The site on this DNA packaging protein, from a phage of Lactobacillaceae, poses a mixed chemical problem. Its helices expose leucines and a tryptophan among acidic side chains and a loop arginine, so a binder has to cover greasy surface without stranding polar groups.

Target: MADETDELLDDLKLSLRIDGDDDDSLLNRLLSAARSNIVGKVGNNITGFYDHNDEFNWAVMLLASHWYINRSATDDVERYETPIALEDLTLSLKELYLVAERGVDDGQTDSGISI

Starting minibinder, 63 residues: QSLLEKAKEAAKELKSFKSLFKFAIELFEEVAKDDDDDDDDRKEALEAAFEATAVFLEKKRSQ

Folding the sequences together gives this model.
């Protein structure tokens, strides 16, 4: 998890054309907030669901980038809309989560089954 | 033609979220080399990444 965070920070800085380390605290807070936002919409009852999850990492990076660009451009706020791609990513993750949740429930019920 | 249209066409060829991520990073790097570096260019590049994501997800969901 921490190593993925470091990679996402570097990628986020590249996407936002940030050269220095001055904003690292803000960017890490945006990444943390983005992770929490997506997890809250998708689900938080499956250990390891988000580990090495390329789709989740991509969604987090896009969301954090979106918030950073829009955090200080108040007179442009009404010109942007929630990107459909973020809604699609969240829905895609939710679908995967629901499938995994069904598999976990089946597995827990059948944890003693060797069939 | 437009950055958005190019991103959408490229997204049809992408096979994984890792390659989508790499494509988007290269797109951001290309925009950063523009002499006229302004907020509209950044927003356009990010919008192109979002559209590429939408195209990729549509293709993946259809499979």

Every structure and binding outcome described here is a computational prediction, not a measurement. Mutations are always in the binder, whose second and third helices face the target. Each mutant is compared with the working design, the best so far.

The first mutant combines L46I and F50V on the third helix. Leu46 touches target Ser65 and Ile69, while Phe50 covers target Leu62, Pro83, Ala85 and Leu86. The prediction comes out level. Ile46 keeps Ser65 and Val50 keeps Leu62 and Pro83, so the forfeited contacts seem to matter little.

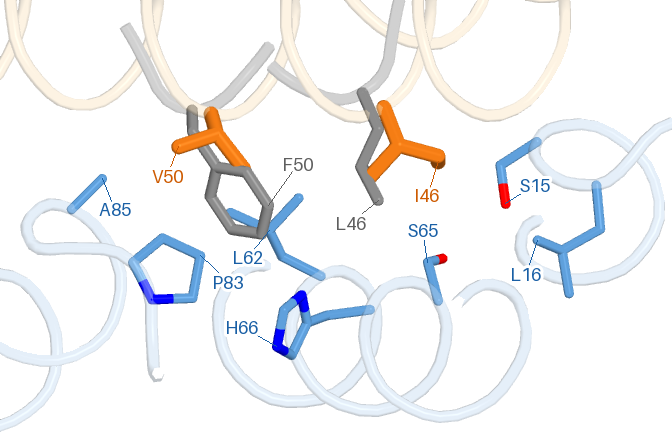
F50V and L46I near target Leu62, Ser65 and Pro83, with old side chains gray, new ones orange and target residues blue. These views use one predicted model apiece and draw its polar contacts as dashes; the text goes by what most predictions agree on, which may be fewer bonds.

F17E and A49L alter Phe17, which lies against target Asp54, Glu55, Trp58 and Leu89, and Ala49, which grazes target Trp58 and Leu62. This mutant comes out far behind, with no reliably predicted placement. Glutamate may repel the target's acids, or leucine may crowd the tryptophan.

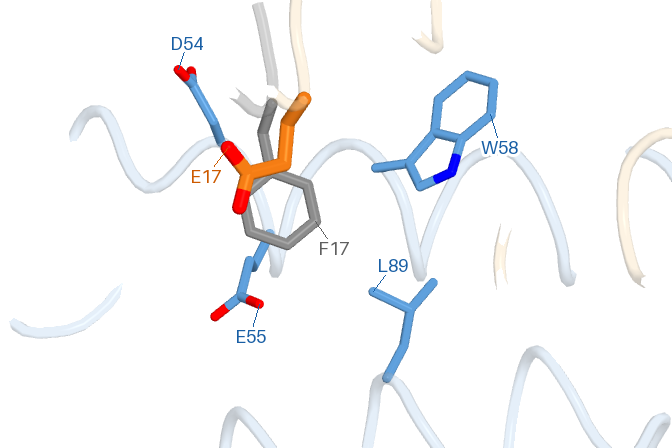
F17E with target Asp54, Glu55, Trp58 and Leu89.

F21Y adds a hydroxyl to a second-helix ring that touches target Leu8, Asp11, Trp58 and Met61. It comes out ahead in the prediction and becomes the working design. Tyr21 stays against Leu8 and Trp58 and hydrogen bonds to Asp11. The likely gain is a polar partner for that carboxylate with the ring preserved.

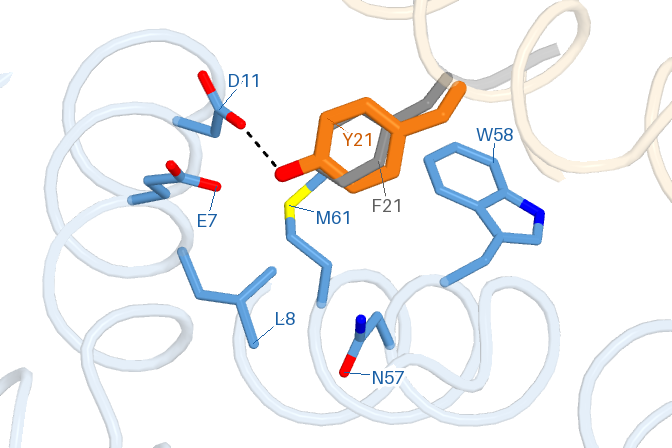
F21Y with target Leu8, Asp11, Trp58 and Met61.

Next are L20M and V31T. Leu20 rests on target Trp58, and Val31 brushes target Arg17. The prediction shows no real change. Met20 offers Trp58 similar nonpolar cover. Thr31 hydrogen bonds to Arg17, perhaps only replacing bonds to water.

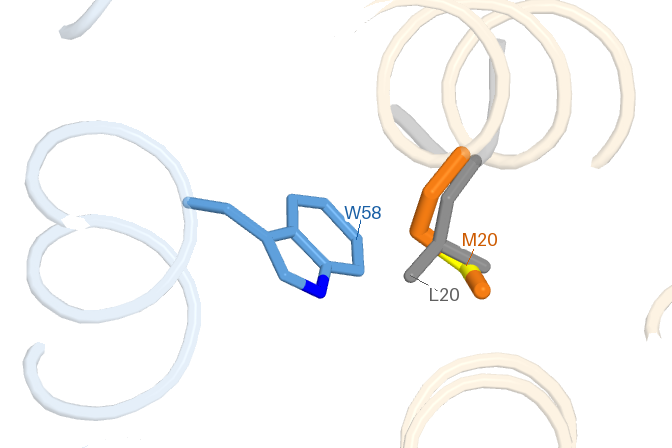
L20M beside target Trp58.

E29Q and L57I change Glu29, against target Leu14, and Leu57, against target Asp88 and Leu89. The result is a near tie. Gln29 eases away from Leu14, and Ile57 keeps both neighbours, suggesting that either leucine isomer fits.

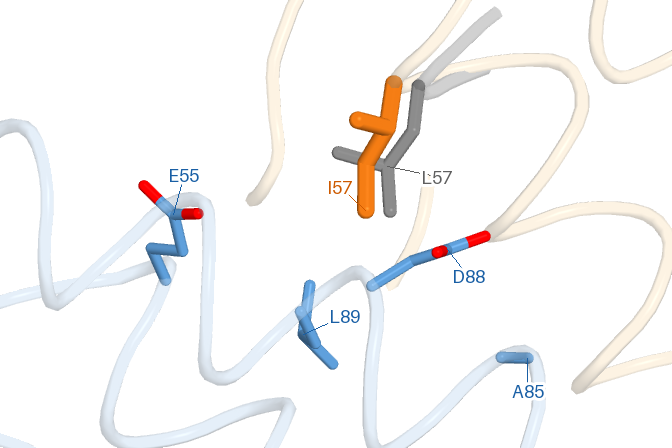
L57I with target Asp88 and Leu89.

A24G, K43R and S62A arrive together. Ala24 touches target Trp58, Lys43 touches target Ile69, and Ser62 has no steady partner. The prediction puts the mutant ahead, and all three are kept. Arg43 hydrogen bonds to the backbone of Ile69, Gly24 only skims Trp58, and Ala62 stays clear. Binder Tyr21 also reaches target Asn57, while Phe17 leaves Trp58. The new bond or a resettled helix could be responsible.

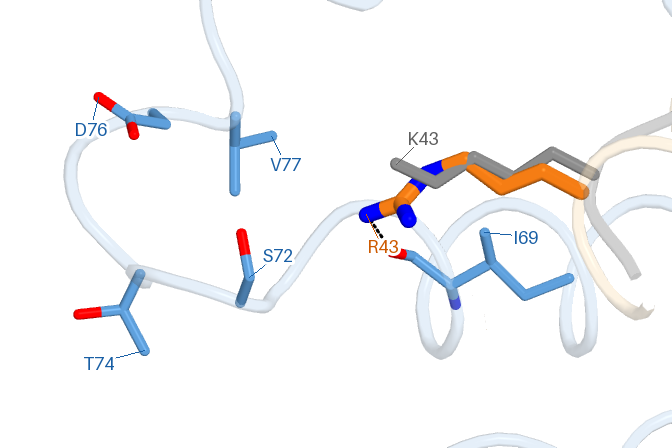
K43R near target Ile69 and Ser72.

F50Q and R61S replace Phe50, now spanning target Leu62, His66, Pro83, Ala85 and Leu86, and Arg61, loosely near target Asp88, Leu91 and Ser92. The mutant comes out about even. Gln50 holds only Pro83 and Ala85, and Ser61 has no lasting contact. Position 50 again seems not to require a ring.

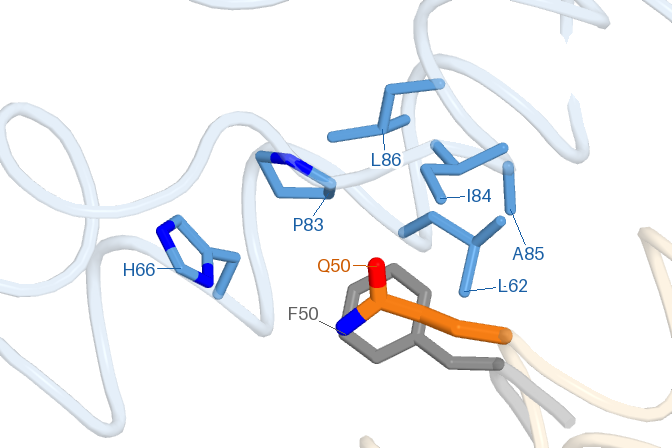
F50Q with target Leu62, Pro83, Ala85 and Leu86.

L46F and A54Q enlarge Leu46, now on target Ser65, His66 and Ile69, and Ala54, which grazes target Ala85. The pair comes out ahead in the prediction and joins the working design. Phe46 reaches target Ser15, Leu16 and Leu62 as well as Ser65 and Ile69, whereas Gln54 makes only light contact. The ring plausibly fills space between target helices, though the mutations are not separated. Binder Arg43 loses its backbone bond, so that bond looks dispensable.

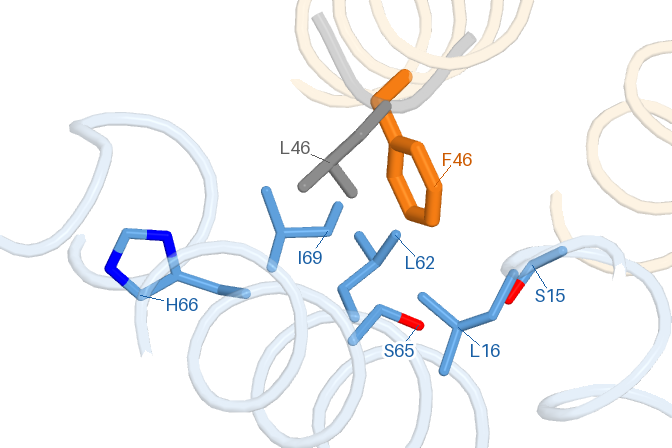
L46F among target Ser15, Leu16, Leu62, Ser65 and Ile69.

Q54L replaces the glutamine that skims target Ile84, Ala85 and Asp88. The predicted standing hardly moves, and glutamine stays. Leu54 sits more firmly against the same residues, but this partly acidic edge may offer little reward for hydrophobic bulk.

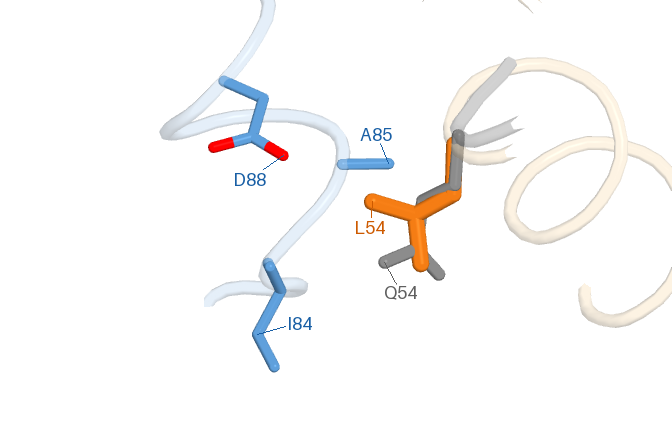
Q54L with target Ile84, Ala85 and Asp88.

D41E and R42K both conserve charge. Asp41 lightly touches target Arg17, while Arg42 lies against target Leu16 and hydrogen bonds to its backbone. The mutant comes out behind in the prediction. Glu41 loses its contact, but Lys42 keeps the bond and also touches target Arg17 and Ile69. Lysine beside arginine might be unfavorable, though the contacts give no clear explanation.

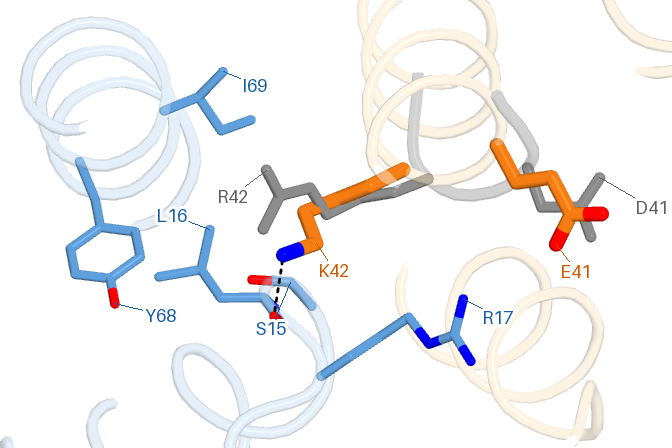
R42K and D41E near target Leu16, Arg17 and Ile69.

F17P and K60R change Phe17, on target Asp54, Glu55 and Leu89, and Lys60, which has no steady partner. This combination is ahead in the prediction, and both are carried forward. Pro17 still touches Asp54 and Glu55. Arg60 forms a salt bridge with Glu55 and a hydrogen bond to target Ser92. Its branched guanidinium can serve both partners and is a likely contributor, although proline may also help.

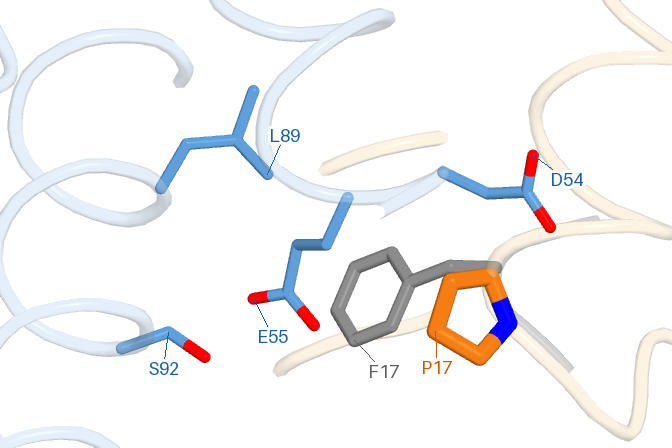
F17P with target Asp54, Glu55 and Leu89.

S19E and F46L alter Ser19, away from the interface, and Phe46, which bridges target Ser15, Leu16, Leu62, Ser65 and Ile69. The prediction places the mutant behind. Glu19 finds no partner, and Leu46 retreats to target Ser65, His66 and Ile69. The ring's lost reach is the probable cost.

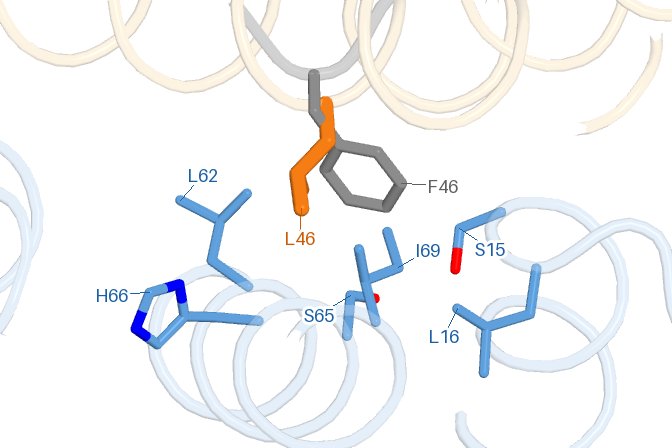
F46L with target Ser15, Leu16, Leu62 and Ile69.

Another mutant carries K18N, A32W and T53I. Lys18 touches target Asp54, and Ala32 grazes target Leu14 and Arg17. Thr53 hydrogen bonds to target Trp58 and touches Ala85 and Leu89. It comes out far behind, and no dependable complex is predicted. Losing the threonine hydroxyl, removing a positive charge near Asp54 or forcing in a tryptophan could each be responsible.

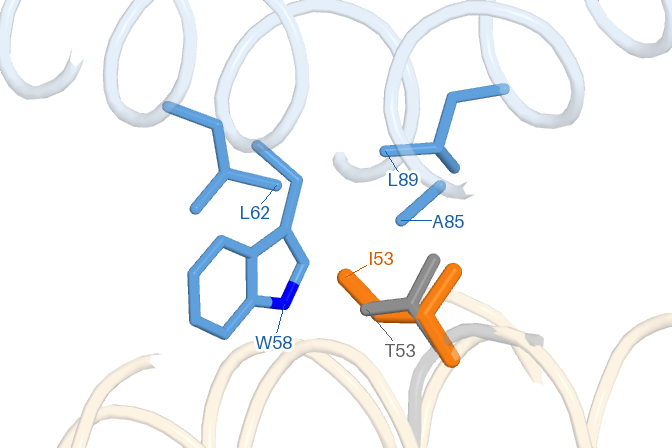
T53I with target Trp58, Ala85 and Leu89.

E44K, at a position without steady contacts, is paired with F46L, again removing the ring that spans target Leu16, Leu62 and Ile69. The mutant falls behind in the prediction. Lys44 stays unengaged, Leu46 holds only target His66 and Ile69, and binder Phe28 loses target Leu14 and Trp58. A repeated loss with a different companion mutation strengthens the case for Phe46.

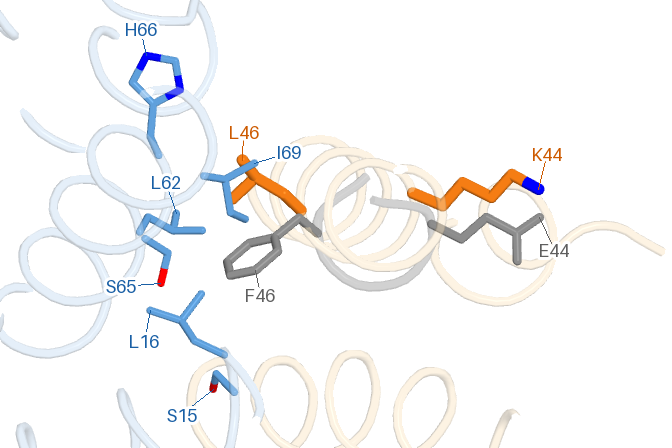
F46L and E44K, with target Leu16, Leu62, His66 and Ile69.

F50Y and L57W enlarge Phe50, over target Leu62, Pro83, Ala85 and Leu86, and Leu57, on target Asp88 and Leu89. Together they come out behind. Tyr50 loses Leu86, while Trp57 lies against target Glu55, Leu89 and Ser92. Binder Arg60 loses its bonds to Glu55 and Ser92, suggesting that the indole displaces it.

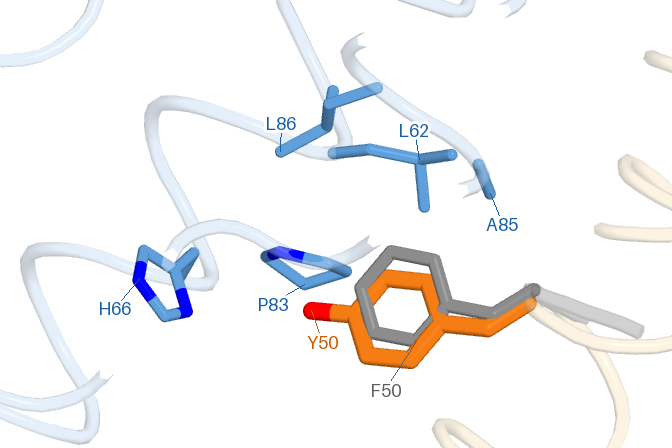
F50Y with target Leu62, Pro83, Ala85 and Leu86.

Y21K, F50I and R60K revisit familiar positions. Tyr21 bonds to target Asp11 and touches Leu8, Asn57 and Trp58. Phe50 covers the patch around target Pro83, and Arg60 links target Glu55 and Ser92. The prediction leaves this mutant behind. Ile50 keeps the ring's partners, but Lys60 only brushes its own. Lys21 stays on Trp58 and trades its other contacts for a salt bridge with target Asp54. That bridge apparently cannot repay the losses at positions 21 and 60.

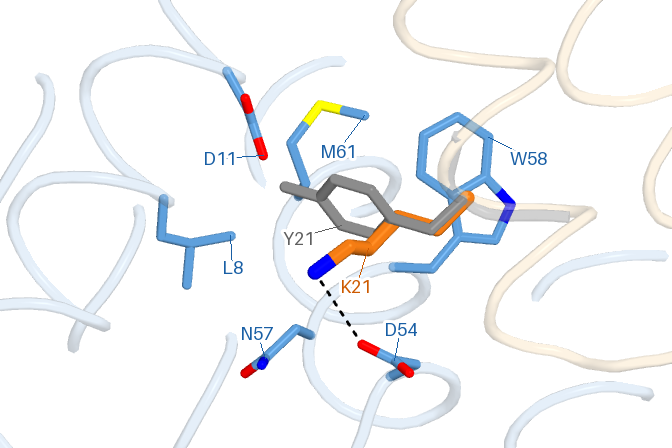
Y21K with target Leu8, Asp11, Asp54 and Trp58.

K18L and Y21W replace the lysine against target Asp54 and the tyrosine bonded to target Asp11. The mutant lands far behind in the prediction. Leu18 scarcely reaches Asp54, and Trp21 keeps the tyrosine's neighbours without its hydrogen bond. Phenylalanine also lacked that bond, so indole bulk or the lost lysine may add to the damage.

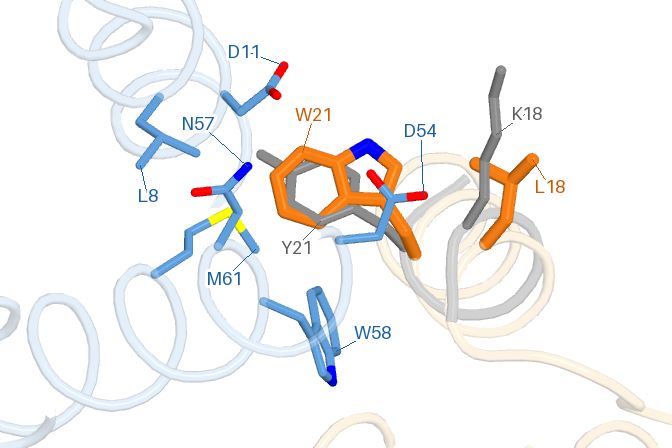
Y21W and K18L near target Asp11, Asp54 and Trp58.

E29L and D37E change Glu29, on target Leu14, and Asp37, a loop residue salt-bridged to target Arg17. The prediction has this pair far behind. Leu29 still touches Leu14, but Glu37 loses the bridge, and binder Phe28, Arg42 and Phe46 lose some contact with the target's Leu14 to Leu16 stretch. Glutamine was tolerated at 29, which casts suspicion on the longer acid without clearing leucine.

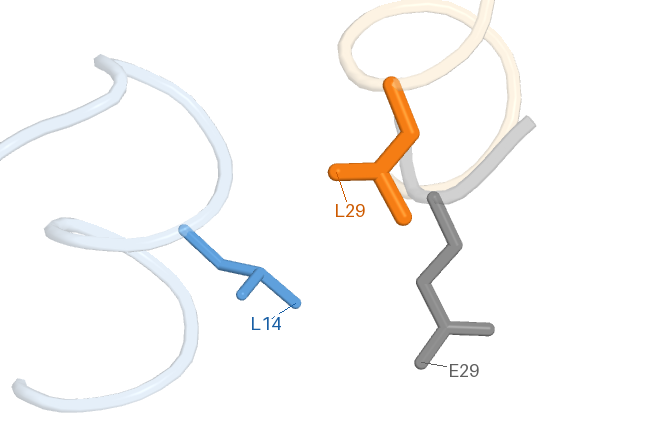
E29L beside target Leu14.

The best design carries F17P, F21Y, A24G, K43R, L46F, A54Q, K60R and S62A. It comes out far ahead of the start, with a confidently predicted interface.

Final design: QSLLEKAKEAAKELKSPKSLYKFGIELFEEVAKDDDDDDDDRREAFEAAFEATQVFLEKRRAQ

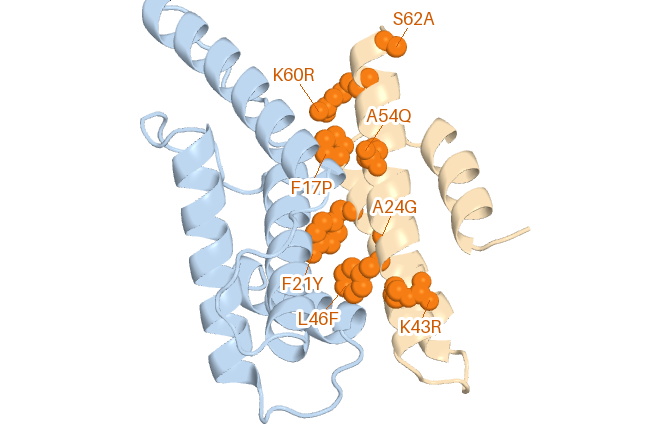
The final complex, with the target pale blue, the binder pale orange and side chains that differ from the start as orange spheres.

For this target, the predictions favor aromatic anchors bordered by well-placed polar groups. The clearest preference is tyrosine at binder position 21, covering target Trp58 and bonding to Asp11. Next is phenylalanine at 46, reaching from target Leu16 to Leu62 and Ile69. Arginine at 60 suits target Glu55 and Ser92, with a medium aliphatic residue at 57 leaving it room. Binder Leu20, Phe28 and Ala49 complete the cover of Trp58.

The predictions also lean toward keeping binder Lys18 by target Asp54, Asp37 and Arg42 by target Arg17 and Leu16, and Thr53 bonded to target Trp58, though each was changed only alongside other residues. Positions 50 and 54 appear more forgiving. The changes to avoid, on similarly mixed evidence, are an acid at 17, large side chains at 32 and 49, and tryptophan at 21 or 57. Even a swap that conserves charge may disturb the modelled fit around the target's Arg17 loop.